The target is Cupin, with the sequence: MPDLMPLVSSHMQAARADEHGRSAELVLRDGVLRQSIIALREGTELAEHNAPHAASLQVLVGRVRVTGEDDPVLTAGELHALTHQRHAVVALEDSVFLLTTVTSQPGEPPQRA

The starting design is a 67-residue minibinder: GVEERFEGLSEEEAEDKLYLMYLLYGTASSEEERRRFRRAGRQLRRYFRRRGLYRLARRVYYYFLAQ

Modelled complex:
């Protein structure tokens, strides 16, 4: 069973050192379920090119804005469902979050935003 | 090229690596960086198709080339 706390620290260090201000790791996969830890240096954005079937975002450290509808600002401990449309996550400060997605199965058409 | 990073991987390992590349593509901050991801996607799609790995090739298209 992975312990996310050491991963928060290591990925934040990697994102700060990264030329593009990011670091990511797939930490759990079970069929269509994926959970990834993502670190973004302040000002870095994660944009969805294709909307997944379902997704959620849980902030572990820092502060992010989720754009698309209400554009909520989320801080550590907050969990937000990403609806069935395109979103972007903007790091308002150095941040680490857990992204949970349900992907389409192989052979299914891509879901569009 | 980018194909070398996929040599020796099981299909499952390759799918995981493609997903991580897709997440990183979502963090691209410039059009030049986005073009590099799309170029890598075209190379990988060709590589997988030549090897008969059509599921992986469709995944690459979905992630990098469909938009």
């Amino acid at each position: 069973m992975p312990d996310l706390m050491p991963l928060v620290s290591s990925h934040m260090q990697a994102a700060r050192a990264d030329e593009h201000g990011r670091s990511a790791e797939l930490v759990l996969r079970d069929g269509v379920l994926r959970q990834s830890i993502i670190a973004l240096r302040e000002g870095t954005e994660l944009a969805e090119h294709n909307a997944p079937h379902a997704a959620s975002l849980q902030v572990l450290v820092g502060r992010v804005r989720v754009t698309g509808e209400d554009d909520p600002v989320l801080t550590a401990g907050e969990l937000h469902a990403l609806t069935h449309q395109r979103h972007a996550v903007v790091a308002l400060e150095d941040s680490v979050f857990l992204l949970t997605t349900v992907t389409s199965q192989p052979g299914e058409p891509p879901q569009r935003a | 090229g980018v194909e070398e990073r996929f040599e020796g991987l099981s299909e499952e390992e390759a799918e995981d690596k493609l997903y991580l590349m897709y997440l990183l593509y979502g963090t691209a901050s410039s059009e030049e960086e986005r073009r590099r991801f799309r170029r890598a996607g075209r190379q990988l799609r060709r590589y997988f198709r030549r090897r008969g790995l059509y599921r992986l090739a469709r995944r690459v298209y979905y992630y990098f080339l469909a938009q």

All structures and binding effects described here are model predictions, and experiments might show something different.

Round 1 sets the Y22H variant against the starting design, our first parent, and its predicted binding is about the same. In helix 2, the binder's Tyr22 rests against target His49 and hydrogen-bonds to the backbone of target Asn50. Histidine keeps neither contact reliably, which suggests that they contribute little. The parent stays.

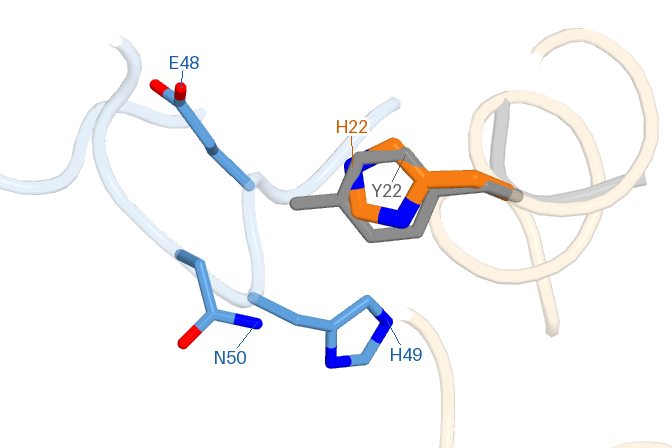
Y22H beside target Glu48, His49 and Asn50, with the old side chain in gray, the new one in orange and target residues in blue. Here and below, any dashes link polar atoms that lie close in one sampled model; a bond that most other predictions lack is treated as absent in the text.

Round 2 evaluates L20K for its effect on binding, and the computed call is unfavorable. The binder's Leu20 lies against Ala24, Glu25 and Leu26 on a target strand. With lysine, the binder cannot be placed confidently, plausibly because a charge is costly to bury against alanine and leucine. Leu20 is kept.

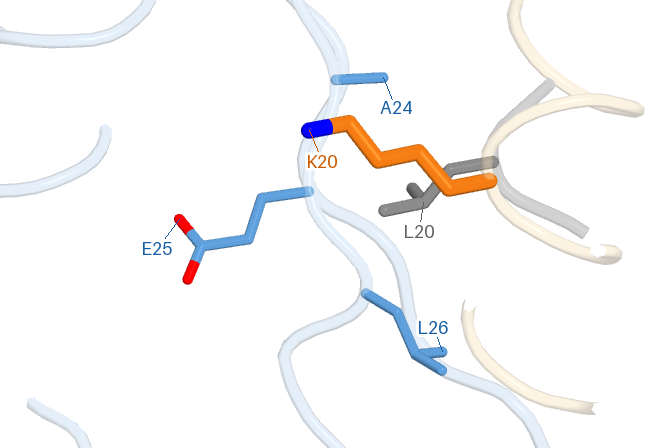
L20K with target Ala24, Glu25 and Leu26.

In silico, round 3's R55P should not appreciably alter affinity. The binder's Arg55, in helix 4, leans on target Pro106, whereas proline finds no lasting partner. That contact appears dispensable, but removing it gains nothing, so the parent stands.

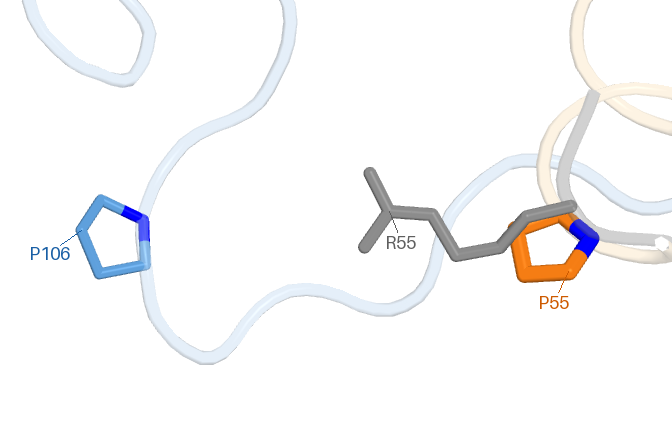
R55P with target Pro106.

With the parent as the baseline, E33G lowers predicted affinity in round 4. From helix 3, the binder's Glu33 sits against target His20, hydrogen-bonds to it and forms a salt bridge with target Arg22. Glycine can do none of this and also tends to loosen helices. No reliable complex emerges, and the mutation is dropped.

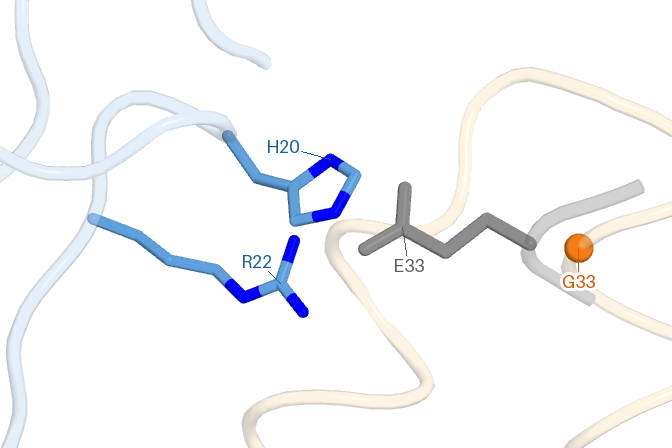
E33G with target His20 and Arg22.

Round 5's change is E12W, and the modelled hold on the target is looser. The binder's Glu12 lies alongside target Arg29 and pairs with its positive charge. Tryptophan replaces the acid with neutral bulk, which may be why the binder's placement becomes uncertain. Glu12 stays.

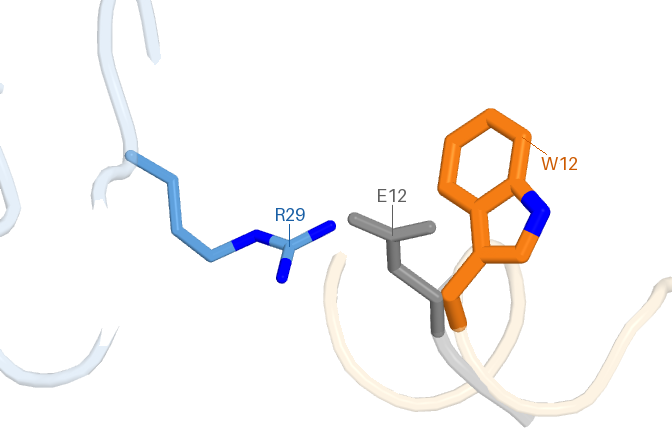
E12W with target Arg29.

Round 6 sets L24Y against the parent, and its predicted binding is superior. The binder's Leu24 contacts only Arg22 of the target. Tyrosine extends along target Arg22, Ser23 and Ala24 and hydrogen-bonds to the Ala24 backbone. A flat ring with a polar tip seems well suited to this strand, which offers both a surface to cover and a backbone partner. This variant becomes the parent.

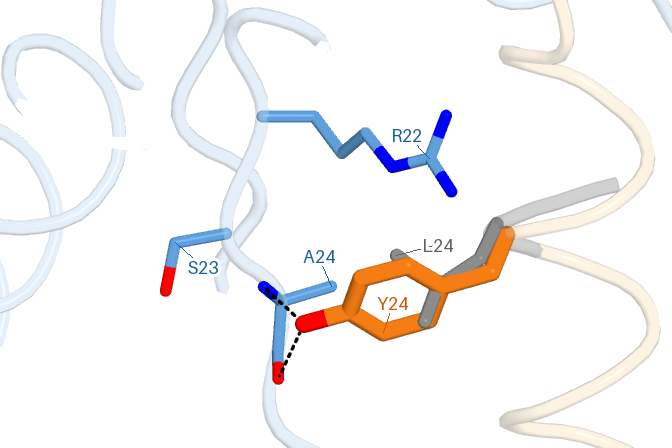
L24Y with target Arg22, Ser23 and Ala24.

Round 7 evaluates A28S, and the computed call is strongly unfavorable. The binder's Ala28 sits in a loop and only grazes target Arg22, yet the serine variant has no dependable bound arrangement. So faint a contact does not explain so large a loss. The parent is retained.

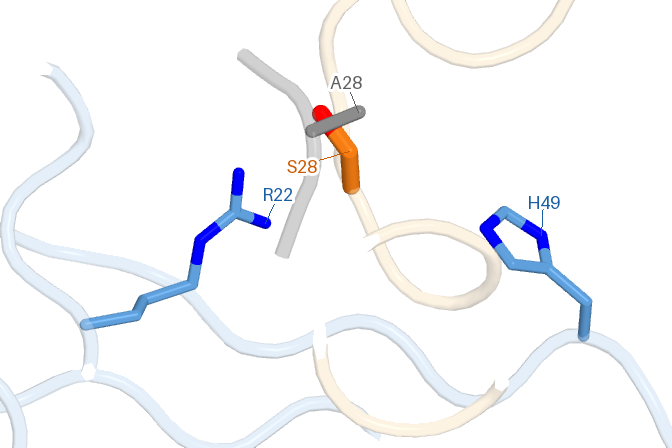
A28S with target Arg22 and His49.

In silico, round 8's E4A+G26A+S30D should raise affinity. Binder positions 4, in helix 1, and 30, in a loop, have no stable target contact before or after. Ala26 preserves the backbone hydrogen bond that Gly26 makes with the backbone of target Ala47. The gains appear elsewhere in the binder: Leu23 settles against target Ala24, the Tyr24 backbone hydrogen-bonds to target Arg22, and Ser29 hydrogen-bonds to target His20. Alanine may steady the end of helix 2, but no single mutation can be credited. All three pass into the new parent.

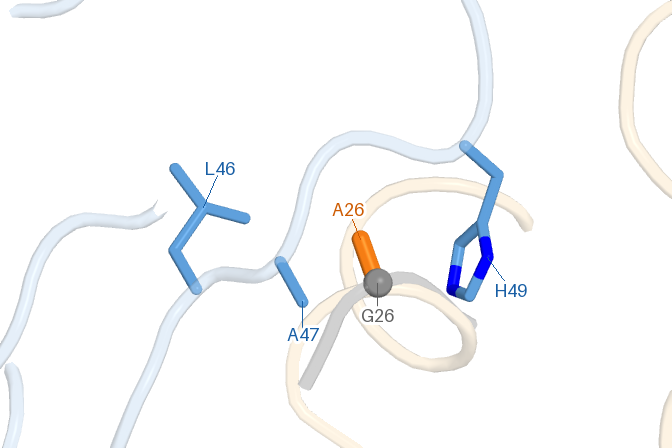
G26A with target Leu46, Ala47 and His49.

Relative to this parent, A66S keeps predicted affinity near baseline in round 9. The binder's Ala66 has no regular partner, while serine brushes target Asn50. Binder Gln67 also meets target His49, and binder Arg55 leaves target Pro106. These small shifts may cancel, and the mutation is not adopted.

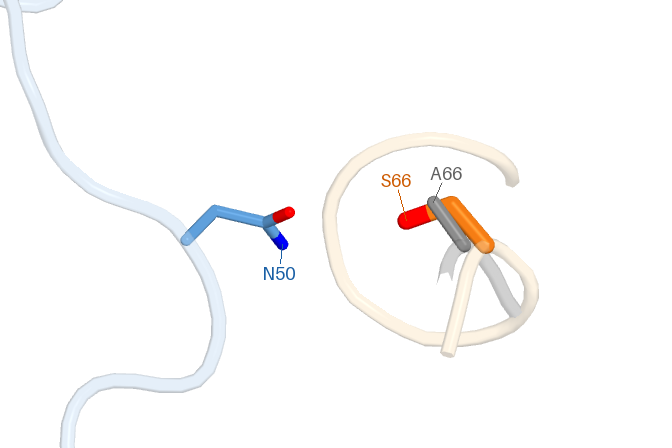
A66S with target Asn50.

Round 10's change is E33A, and the modelled hold is much looser, with no trustworthy placement of the binder. Alanine, unlike glycine, favors helices, so the setback with both points to the missing carboxylate and its bonds to target His20 and Arg22. The binder keeps Glu33.

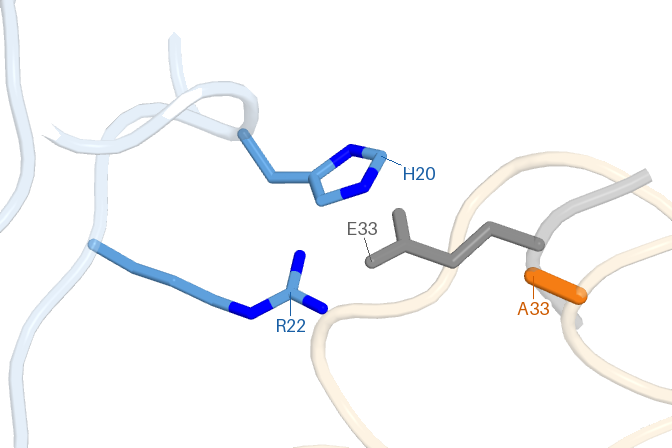
E33A with target His20 and Arg22.

Round 11 compares R59L with the parent, and predicted binding is essentially indistinguishable. The binder's Arg59 skims target Ser104 and Pro106. Leucine loses these contacts, and binder Arg55 slips off Pro106 too, again suggesting that this patch bears little load. The parent is unchanged.

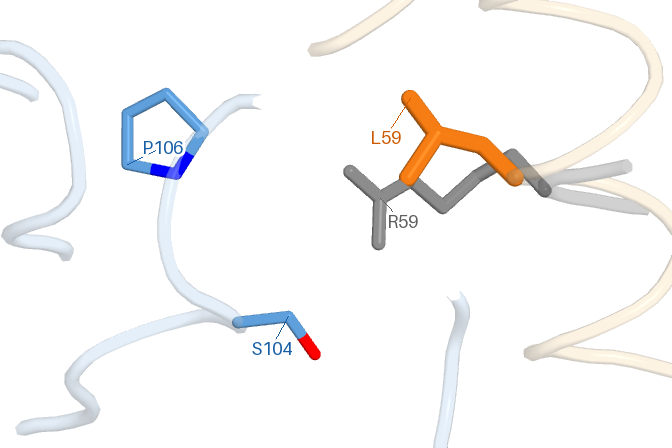
R59L with target Ser104 and Pro106.

Round 12 evaluates R34K+R55Y+A66S, and the computed call is neutral. On the binder, Lys34 gives up arginine's faint contact with target His49, Tyr55 still lies on target Pro106 but loses a hydrogen bond to its backbone, and Ser66 gains one to target Asn50. Binder Asp16 adds a salt bridge to the target's own Arg34, and binder Gln67 reaches target His49. New contacts need not mean a better design, and the parent stays.

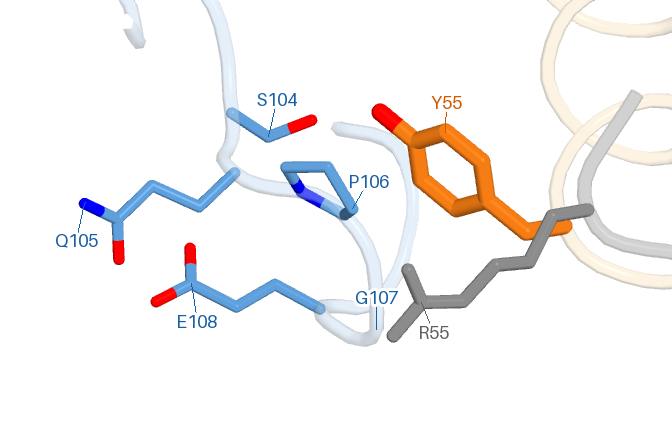
R55Y with target Ser104, Gln105, Pro106, Gly107 and Glu108.

In silico, round 13's R34M should lower affinity sharply. The binder's Arg34, in helix 3, has only a glancing contact with target His49, too little to explain why methionine leaves the complex ill-defined. Since lysine is tolerated in round 12, albeit alongside other mutations, positive charge here may matter, perhaps for the binder's own structure. Arginine is kept.

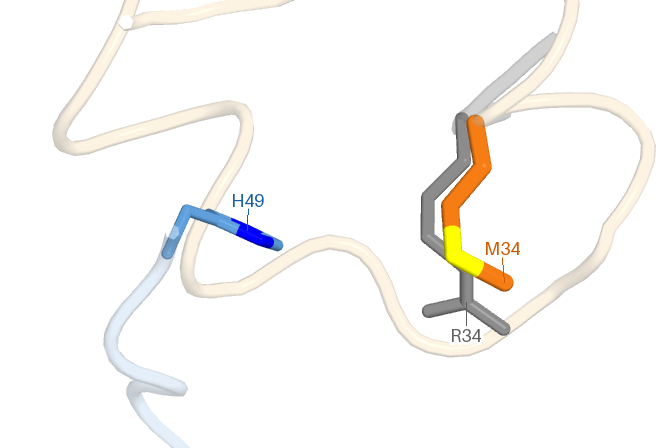
R34M with target His49.

With the parent as the baseline, E12Y+T27Q+E33G greatly lowers predicted affinity in round 14, and no convincing binding mode remains. The binder loses the acids that pair with target Arg29 and Arg22, along with Thr27, which hydrogen-bonds to target Arg22 and nestles against it and Leu46. E33G is already harmful alone, so the parts played by the other mutations are unknown. None is carried forward.

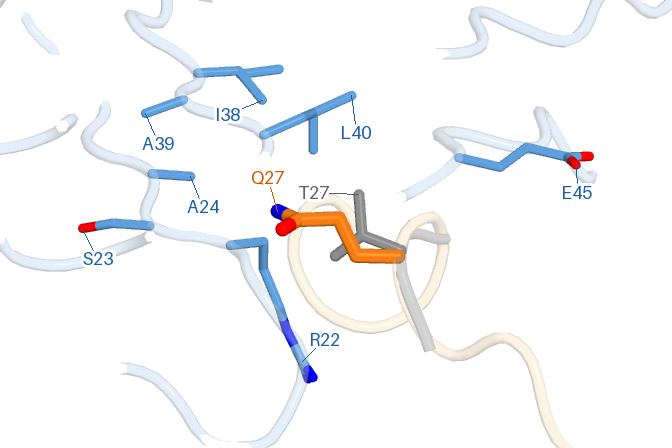
T27Q, overlaid on the parent's pose, with nearby target residues including Arg22, Ile38 and Leu40.

Round 15's change is Y24L, and the modelled hold is far looser. Returning to leucine removes the ring that spans target Arg22 to Ala24 and the hydroxyl available to the Ala24 backbone, and the binder no longer docks with confidence. This supports the reading of round 6, and Tyr24 stays.

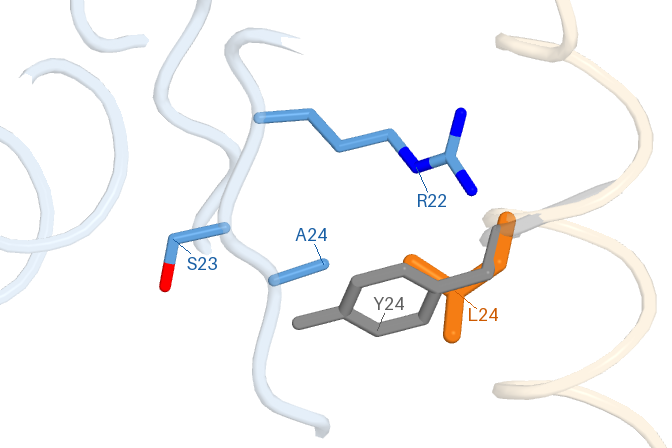
Y24L with target Arg22, Ser23 and Ala24.

Round 16 sets A28S against the current parent, and its predicted binding is far superior. Here the binder's Ala28 has no consistent target contact, and serine lightly touches target Arg22. Binder Asp30 comes to rest on target His20, while binder Ser29, Arg55 and Tyr62 lose their links to target His20, Pro106 and the Ala51 backbone, respectively. These contacts do not account for the size of the gain. The same mutation does badly in round 7, and the two parents differ only by E4A+G26A+S30D, so those changes may reshape the loop in a way that accommodates serine. This variant becomes the parent.

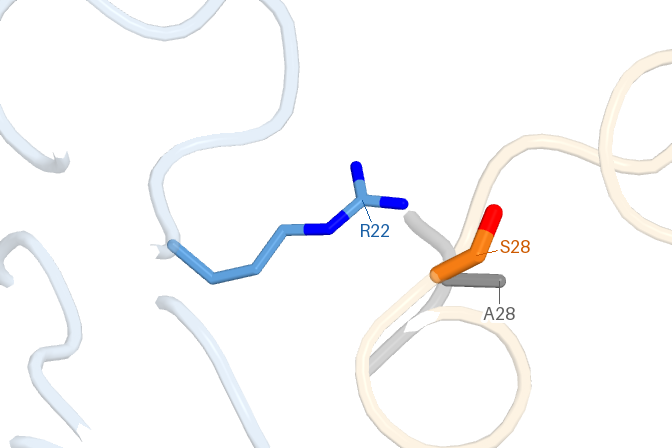
A28S with target Arg22.

Round 17 evaluates E15D, and the computed call is neutral. The binder's Glu15 just reaches target Arg34, while the shorter aspartate forms salt bridges with target Arg29 and Arg34. Binder Glu12 and Asp16 already engage these arginines, so another acid may be redundant. Glu15 remains.

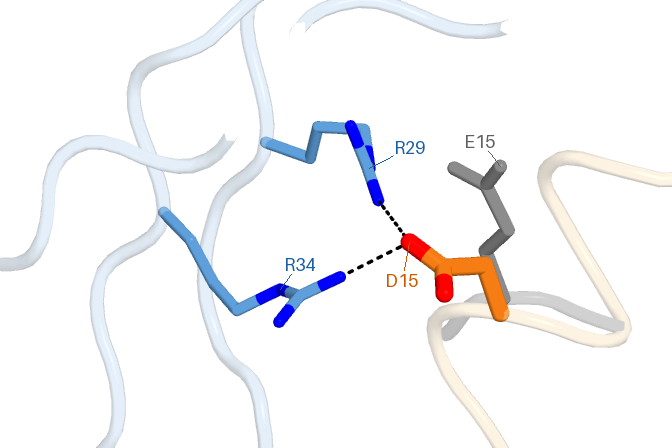
E15D with target Arg29 and Arg34.

In silico, round 18's D16Y+T27L+Y63T should lower affinity severely. In the parent, Asp16 lies against target Leu26 and Arg29 and pairs with target Arg29 and Arg34. Binder Thr27 fits against target Arg22, Leu40 and Leu46 and hydrogen-bonds to the arginine, while binder Tyr63 bonds through its backbone to target His49. The variant cannot be positioned reliably. Losing the acid and the threonine hydroxyl is a plausible cause, but the mutations cannot be separated, and all are dropped.

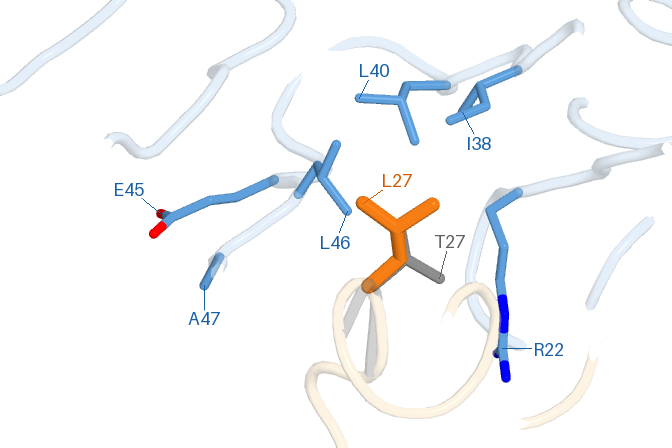
T27L, overlaid on the parent's pose, with nearby target residues including Arg22, Leu40 and Leu46.

Relative to the parent, K17A keeps predicted affinity near baseline in round 19. Although binder position 17 lies in helix 2, neither lysine nor alanine steadily engages the target, which fits the lack of effect. Lys17 stays.

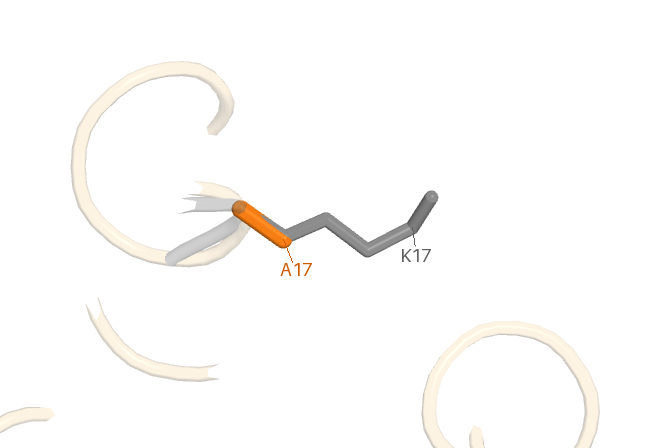
K17A, with no target residue close enough to be drawn.

The best design overall comes from round 16. It carries E4A+L24Y+G26A+A28S+S30D, has a confidently modelled interface and is predicted to bind far better than the start.

Its sequence is: GVEARFEGLSEEEAEDKLYLMYLYYATSSDEEERRRFRRAGRQLRRYFRRRGLYRLARRVYYYFLAQ

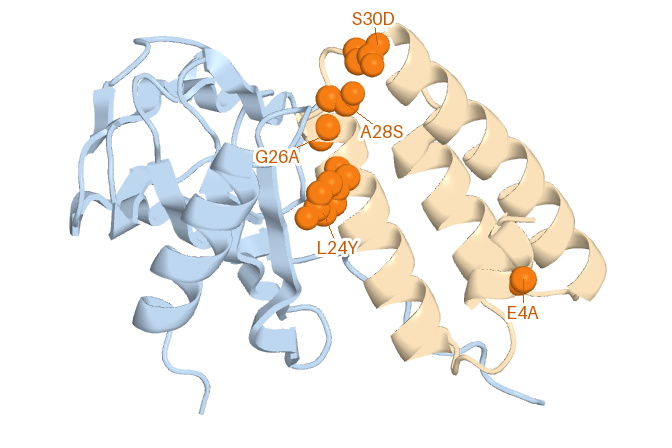
The final complex, with the target in pale blue, the binder in pale orange and side chains that differ from the start as orange spheres.

The predictions favor a binder that lays helix 2 along the target's strands, with acids toward both ends of the contact. At one end, binder Glu12 and Asp16 meet target Arg29, and Asp16 also reaches target Arg34. At the other, Glu33 from helix 3 engages target His20 and Arg22. Between them, the models favor nonpolar side chains against target Ala24, supplied by binder Leu20 and Leu23, and a tyrosine at binder position 24 to cover the strand and bond to its backbone. The binder's small, polar Thr27 fits beside target Arg22, and the backbone at binder position 26 bonds to target Ala47. The case for Asp16 and Thr27 rests on contacts and combined mutations, and that for Leu23 on contacts alone.

The predictions also favor serine at binder position 28, though only with E4A+G26A+S30D present, and apparently a positive side chain at binder position 34. Binder positions 15, 17, 22, 55, 59 and 66 tolerate the substitutions tried without benefiting. What the models disfavor in the binder is removing the acid at 12 or 33, putting lysine at 20, shrinking Tyr24 to leucine, or placing methionine at 34.